# Fitting a minibinder to the surface of TsaE

The binder covers a surface made mostly of loops and strands, where exposed aromatic rings and a leucine lie among charged side chains. This surface belongs to TsaE, a tRNA threonylcarbamoyladenosine biosynthesis protein from Desulfobacteraceae. The binder has 64 residues and two helices.

Target sequence: MKEIISQSPEQTQEPARRLGHYIREQHLSCAMALTGDLGCGKTCFVQGLAGGLEIEEGYYITSPTFTIMNEYPAGKMRLCHLDLYRLSDPDELEYIGIEDQMGQNSVTVVEWPDLLIETGFIFDLYIHFEFDADFNRKITFSPSGQAGTNLLSNLSL

Starting binder: RRPTPAERAARDEQERILNRFIDVFAELWPRKDKAGSEASAEAIREEMKRELEEFQRQLRAVLQ

Structure prediction before any mutation:
């Protein structure tokens, strides 16, 4: 487990960028769960991650709350950005084709992951965002398994 | 999948709510940092808390 305090969008994006760079260098397939209330910085983190993964120019990270899933090419890698906020039934997960997205050379990032976790899905890294008393963001990284532990070691925290 | 007209309208409302919140915090944050006393800083933090809660309330309503 590792914790950082972010005082700016840039401070949220920097560890995400380092993580994305590591994932790209190692060609890792991995899945990350992002939790935290509205306005806490989850999508900002994904913007940093996309930068480190070097998503193709012309693509912009936007919240997938209404689209459920947005995909972004990054060379041979692919960033799959999901938001499950509006879903209420596990059967809706099947319509999205989440299993199809978890192929080789894909990075899957899920905002509001509770419904997927309830199915027994296990993420490599769990990232929790909350406001502190001064409205900075406390970001807590919790690894799962060896893949998650390796990812956390490479945040330079 | 393509958003419905209602979902597009909700996304537009989400954007307006977000932009207002960004503007409010951009105005309050420097005042908090430059407050001449802890009492003044605390008052500004309380205002920021109220604005965050209102932002979240509005956004939850749109995203349902």
């Amino acid at each position: 487990m590792k914790e950082i305090i972010s005082q700016s969008p840039e401070q949220t994006q920097e560890p995400a960028r380092r993580l994305g760079h590591y994932i790209r260098e190692q060609h890792l397939s991995c899945a990350m769960a992002l939790t935290g209330d509205l306005g806490c910085g989850k999508t900002c983190f994904v913007q940093g991650l996309a930068g480190g993964l070097e998503i193709e120019e012309g693509y912009y990270i936007t919240s997938p709350t209404f689209t459920i899933m947005n995909e972004y090419p990054a060379g041979k890698m692919r960033l799959c950005h999901l938001d499950l906020y509006r879903l209420s039934d596990p059967d809706e997960l099947e319509y999205i084709g989440i299993e199809d997205q978890m192929g080789q050379n894909s990075v899957t990032v899920v905002e509001w992951p509770d419904l997927l976790i309830e199915t027994g899905f296990i993420f490599d890294l769990y990232i929790h965002f909350e406001f502190d008393a001064d409205f900075n963001r406390k970001i807590t990284f919790s690894p799962s398994g060896q893949a998650g532990t390796n990812l956390l070691s490479n945040l330079s925290l | 999948r393509r958003p419905t007209p209602a979902e597009r309208a909700a996304r537009d409302e989400q954007e307006r709510i977000l932009n207002r919140f960004i503007d409010v915090f951009a105005e309050l944050w420097p005042r908090k940092d430059k407050a001449g006393s802890e009492a003044s800083a605390e008052a500004i933090r309380e205002e920021m808390k109220r604005e965050l809660e209102e932002f979240q309330r509005q956004l939850r309503a749109v995203l349902q």

Every structure and outcome here comes from computation, and nothing is measured. Each trial makes one or two swaps in the template, meaning the best binder so far, and is compared with it.

## Trial 1

What does L59R do in the binder's second helix?

Prediction: The swap is computed to be unfavorable. Leu59 rests against target Leu38, whereas the arginine variant has no reliable placement. A charge probably suits this nonpolar contact poorly.

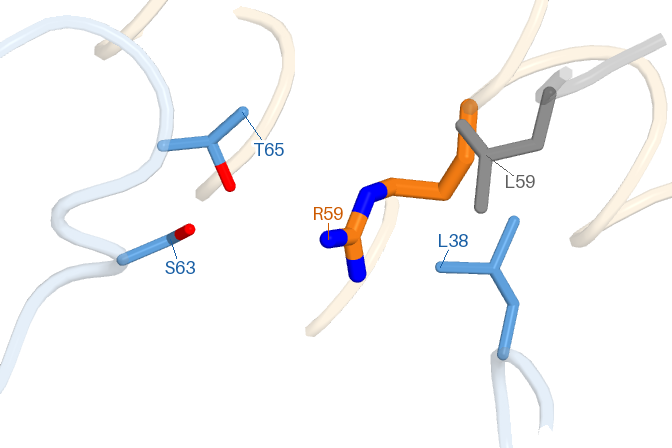
L59R near target Leu38, Ser63 and Thr65, with the old side chain gray, the new one orange and target residues blue. In every panel, a dashed line is a polar contact in that particular model; only those that persist from model to model count as bonds in the text.

## Trial 2

How do Q56N and L59M fare together in the second helix?

Prediction: The modelled interaction gets weaker. Binder Gln56 and Leu59 both touch target Leu38, and the glutamine hydrogen-bonds to its backbone. Asparagine may be too short for that bond, or methionine may fit less neatly, but the variant's uncertain pose settles neither idea.

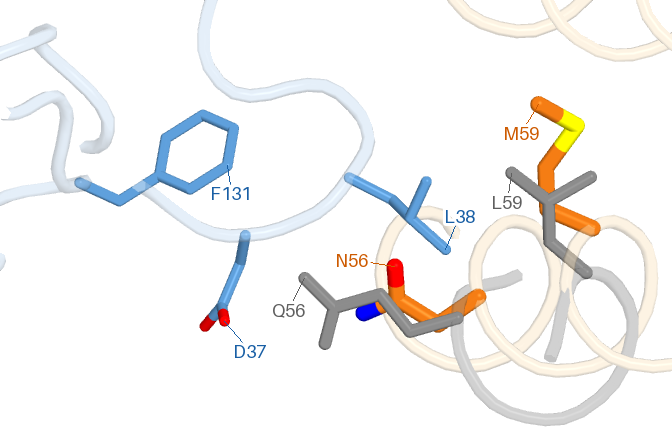
Q56N and L59M beside target Asp37, Leu38 and Phe131.

## Trial 3

What follows from E7L in the first helix?

Prediction: The variant is inferior by the score. Binder Glu7 lies against target Phe66 and forms a salt bridge with target Arg86. Leucine cannot pair charges, which may explain why no convincing complex emerges.

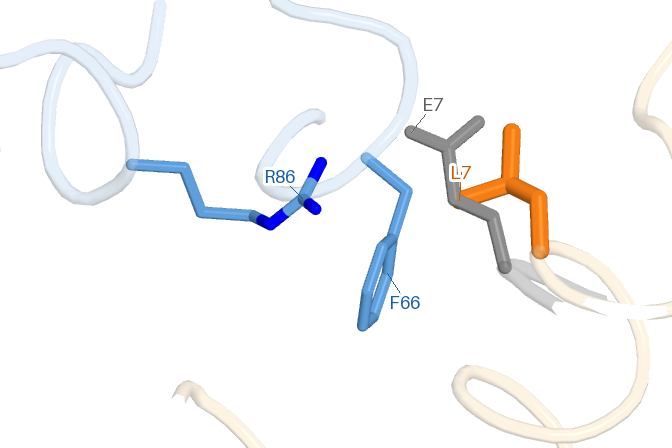
E7L overlaid on the earlier design's pose, with target Phe66 and Arg86.

## Trial 4

What happens with W29R in the first helix and L52A in the second?

Prediction: The pair is computed to be unfavorable. Binder Trp29 and Leu52 share target Phe135, and Leu52 also meets target Phe131. The variant cannot be placed with confidence. Both swaps plausibly strip nonpolar cover from these rings, though their effects cannot be separated.

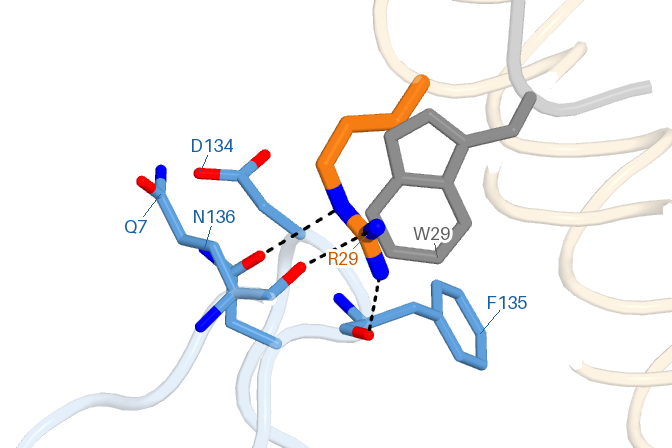
W29R among target Gln7, Asp134, Phe135 and Asn136.

## Trial 5

How does L52N alone compare with the template?

Prediction: It is inferior by the score, and its pose is uncertain. A polar amide replaces the leucine that sits against target Phe131 and Phe135. This single swap suggests that the aromatic patch prefers a hydrophobic partner.

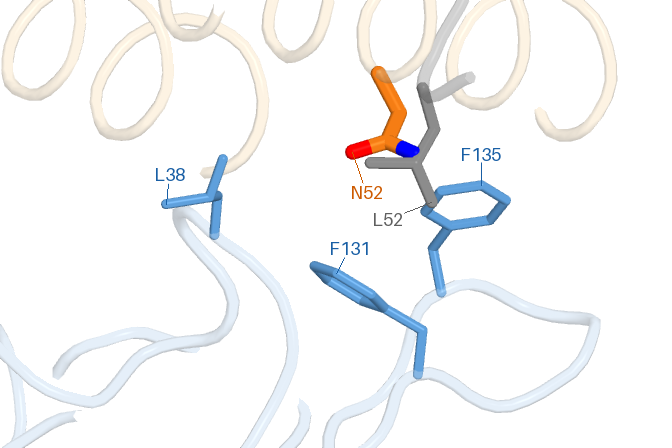
L52N with target Leu38, Phe131 and Phe135.

## Trial 6

What is the effect of Q14M with F25Y, both in the first helix?

Prediction: The modelled interaction weakens. Binder Gln14 only grazes target Ser63, Thr65 and Phe66, while binder Phe25 leans on target Phe135. With no dependable pose for the variant, the cost could lie in the lost amide, the added hydroxyl or both.

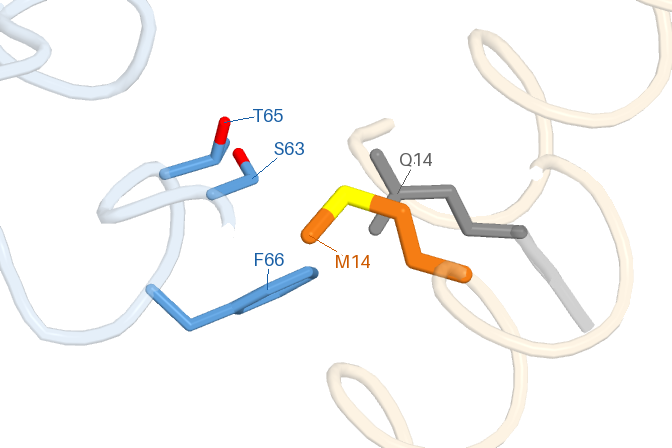
Q14M near target Ser63, Thr65 and Phe66.

## Trial 7

What does L63W do at the end of the second helix?

Prediction: This swap is computed to be unfavorable, so the starting binder remains the template. Leu63 nestles among target Thr65, Phe66 and Tyr85, and its backbone hydrogen-bonds to target Arg86. Tryptophan leaves the docking unresolved, perhaps because it is too bulky for the space.

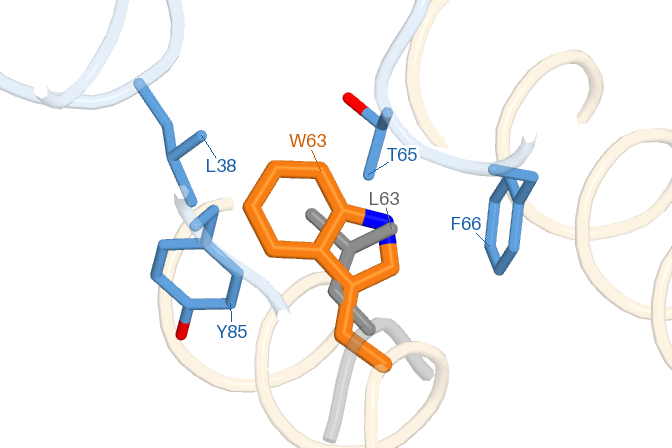
L63W amid target Leu38, Thr65, Phe66 and Tyr85.

## Trial 8

How do P3L in the N-terminal loop and F55M in the second helix fare?

Prediction: The modelled interaction gets much stronger, and both swaps enter the template. Binder Pro3 has no lasting contact, whereas Leu3 reaches target Phe66 and Thr67. Binder Phe55 lies on target Gly39, while Met55 only brushes that residue and target Leu38. Elsewhere, binder Arg1 gains contact with target Thr67, and binder Trp29 with target Asn136.

The leucine may help anchor the loop, and a flexible methionine may let the helix settle, but neither swap is tested alone.

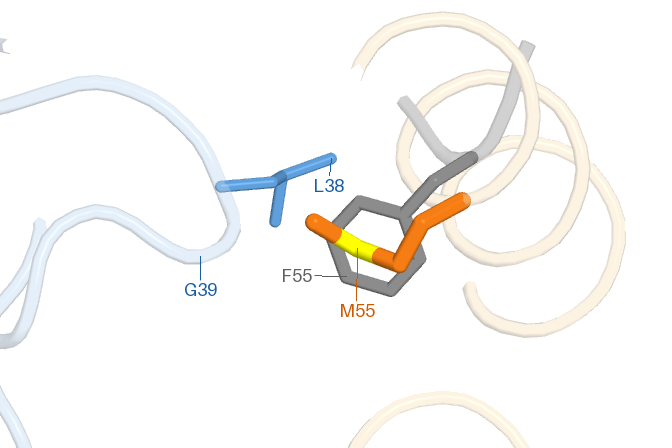
F55M beside target Leu38 and Gly39.

## Trial 9

How does this template respond to L63E?

Prediction: The variant is far inferior by the score and has no trustworthy pose. Glutamate brings a charge to the spot where leucine meets target Thr65, Phe66 and Tyr85. Taken with L63W, this suggests a need for both moderate size and nonpolar character.

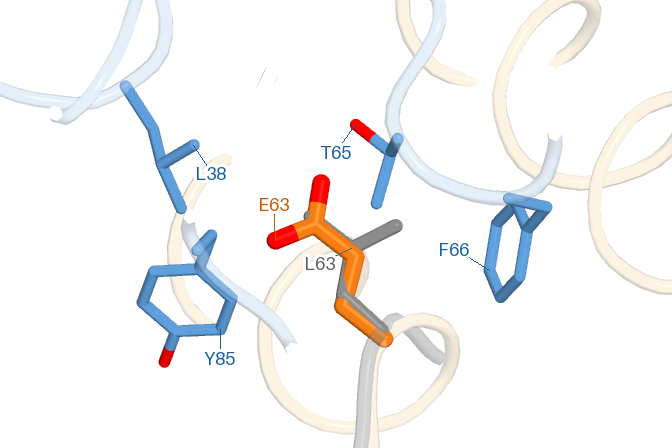
L63E with target Leu38, Thr65, Phe66 and Tyr85.

## Trial 10

What comes of I22D in the first helix?

Prediction: The swap is computed to be favorable and is carried forward. Neither isoleucine nor aspartate makes a consistent contact with the target in this design, so the contacts do not explain the gain.

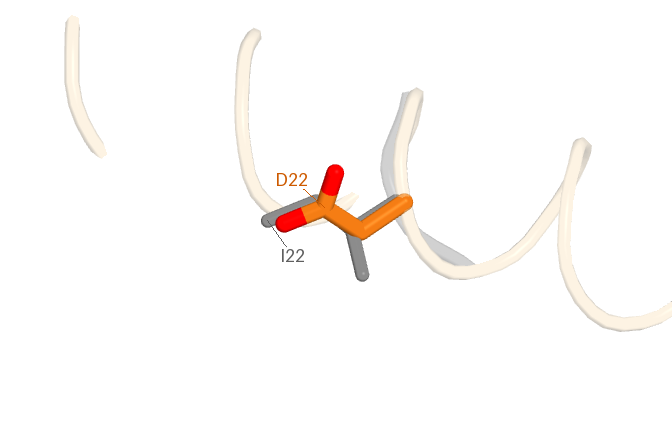
I22D, with no target residue near enough to draw.

## Trial 11

What do A10Y in the first helix and R45F in the second do together?

Prediction: The modelled interaction becomes much weaker. Binder Ala10 sits against target Phe66, while binder Arg45 forms a salt bridge with target Asp134 and touches target Phe135. The variant's placement is unreliable. Tyrosine may crowd a snug site and phenylalanine cannot keep the charge pair, so either could be responsible.

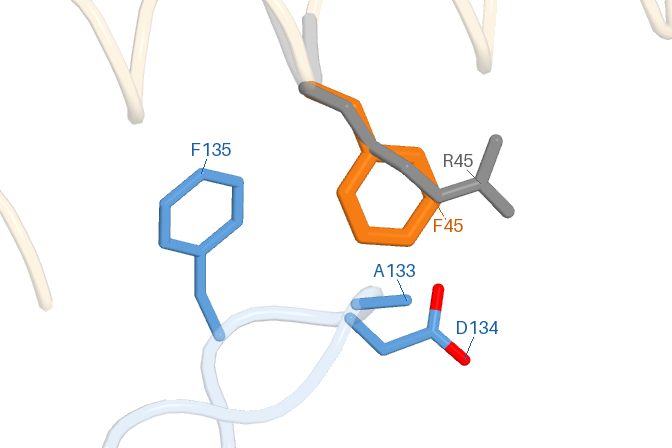
R45F overlaid on the earlier design's pose, with target Ala133, Asp134 and Phe135.

## Trial 12

How does R60W in the second helix compare?

Prediction: It is computed to be strongly unfavorable. Binder Arg60 forms a salt bridge with target Asp37, and tryptophan trades this for packing against target Leu38 and Tyr85. The new contacts apparently do not make up for losing a flexible, positive side chain near an acidic residue.

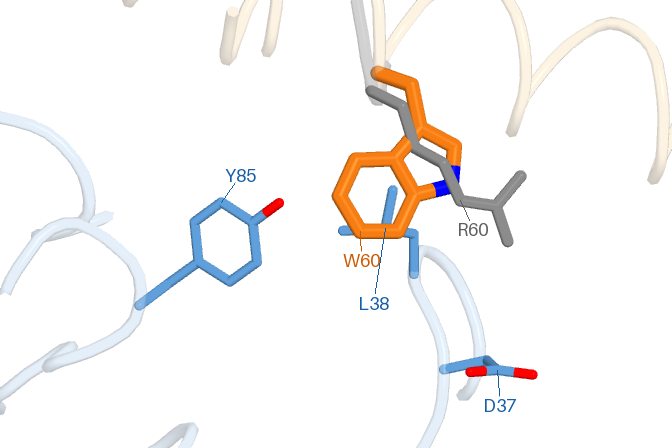
R60W near target Asp37, Leu38 and Tyr85.

## Trial 13

What results from R11V and F25L in the first helix?

Prediction: The variant is superior by the score and becomes the template. Binder Val11 keeps the contact that arginine makes with target Phe66. Binder Phe25 presses on target Phe135, whereas Leu25 merely skims that ring and target Phe131.

Other contacts shift too. Binder Asp22 gains a salt bridge with target Arg137, binder Trp29 hydrogen-bonds to the backbone of target Asp134, and binder Lys32 meets that same aspartate. Binder Leu3 and Trp29 lose touch with target Phe66 and Asn136, respectively. Smaller side chains may let the helix reseat, though the credit belongs to the pair.

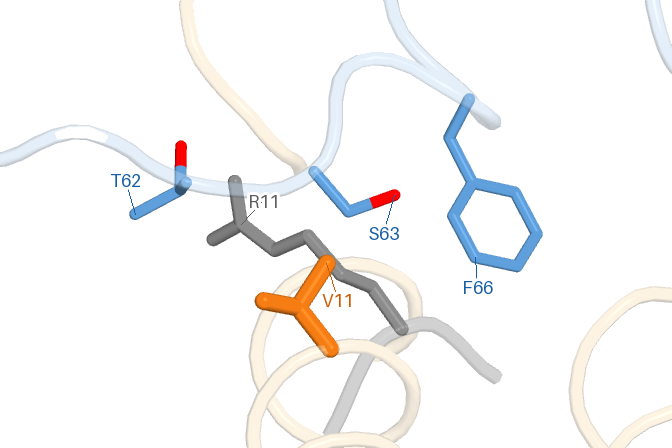
R11V beside target Thr62, Ser63 and Phe66.

## Trial 14

What happens with R1I at the N-terminus and E15R in the first helix?

Prediction: The modelled interaction gets weaker. Binder Ile1 keeps the contact with target Thr67 but lacks the hydrogen bond from Arg1 to the backbone of target Phe66. Binder Glu15 scarcely reaches target Thr62, and Arg15 finds no steady partner. The lost bond is a plausible cause, although the charge reversal may also matter.

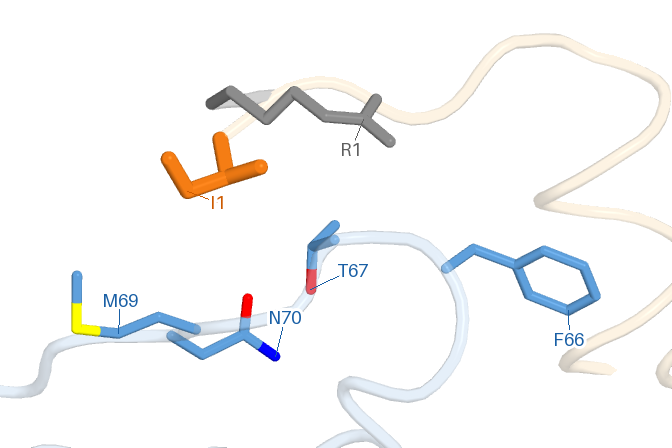
R1I with target Phe66, Thr67, Met69 and Asn70.

## Trial 15

How does R1N fare alongside R60Y?

Prediction: The combination is inferior by the score. Binder Asn1 touches target Asn70 in place of Phe66 and Thr67. Binder Arg60 rests on target Leu38 in this template, and tyrosine keeps that contact, adds target Asp37 and Tyr85, and hydrogen-bonds to the aspartate. Binder Leu63 also gains target Leu38.

However, binder Gln14 loses its hydrogen bond to target Ser63, and binder Trp29 and Gln56 lose their packing against target Phe135 and Leu38, respectively. The local gains seem to come at the expense of the wider fit.

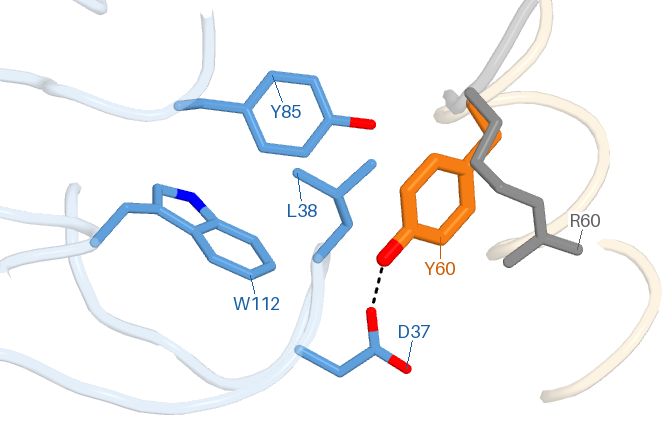
R60Y among target Asp37, Leu38, Tyr85 and Trp112.

## Trial 16

What is the effect of E7L with D22Q in the first helix?

Prediction: The pair is computed to be highly unfavorable and yields no convincing pose. In the template, binder Glu7 lies against target Phe66, and binder Asp22 forms a salt bridge with target Arg137, which neutral glutamine cannot reproduce. E7L is also unfavorable alone in an earlier template, so both swaps may contribute.

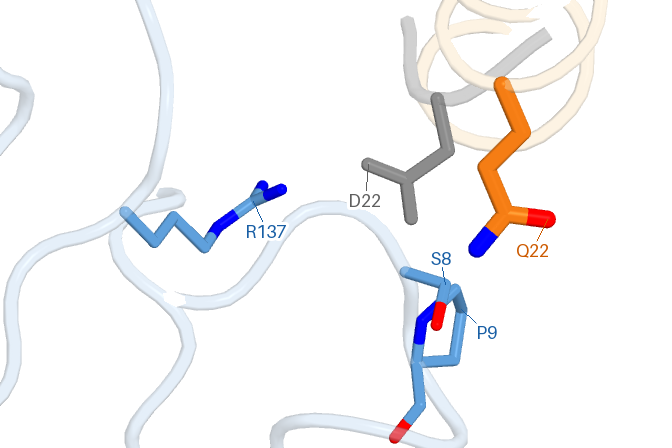
D22Q overlaid on the earlier design's pose, with target Ser8, Pro9 and Arg137.

## What the predictions favor

The best design of the series is the template from trial 13, carrying P3L, R11V, I22D, F25L and F55M. It is far superior to the starting binder by the score, and its interface is predicted with confidence.

Final binder: RRLTPAERAAVDEQERILNRFDDVLAELWPRKDKAGSEASAEAIREEMKRELEEMQRQLRAVLQ

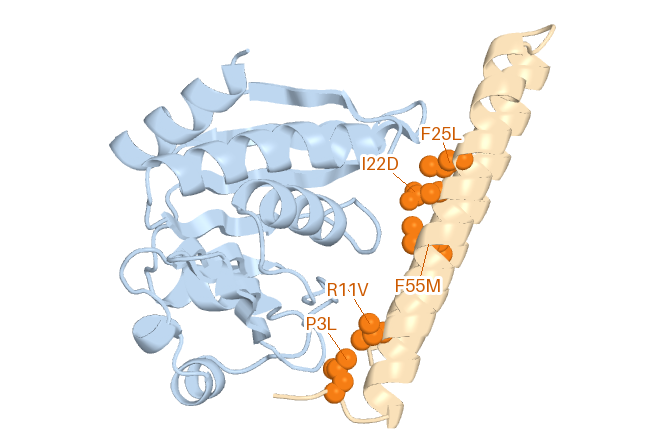
The whole final complex, with the target pale blue, the binder pale orange and side chains that differ from the start as orange spheres.

The predictions favor nonpolar cover over three parts of TsaE. Target Phe131 and Phe135 take aromatic and aliphatic partners, chiefly binder Phe21, Trp29, Met48 and Leu52. Target Leu38 and Gly39 take binder Leu59 and Met55, with binder Gln56 long enough to bond to the target backbone. Around target Phe66, the preferred binder offers small Ala10 and Val11, medium-sized Leu3 and Leu63, and Glu7, where leucine is a poorer choice.

Polar partners complete the modelled interface. Binder Asp22 pairs with target Arg137, and binder Lys32 and Arg45 with target Asp134. Binder Arg1 and Gln14 hydrogen-bond to the target's Phe66 backbone and Ser63, respectively.

On the binder, the predictions argue against a polar side chain at position 52, a charge at 59 or 63, and a bulky ring at 60 or 63. At position 60, they favor arginine even when a ring touches more of the target.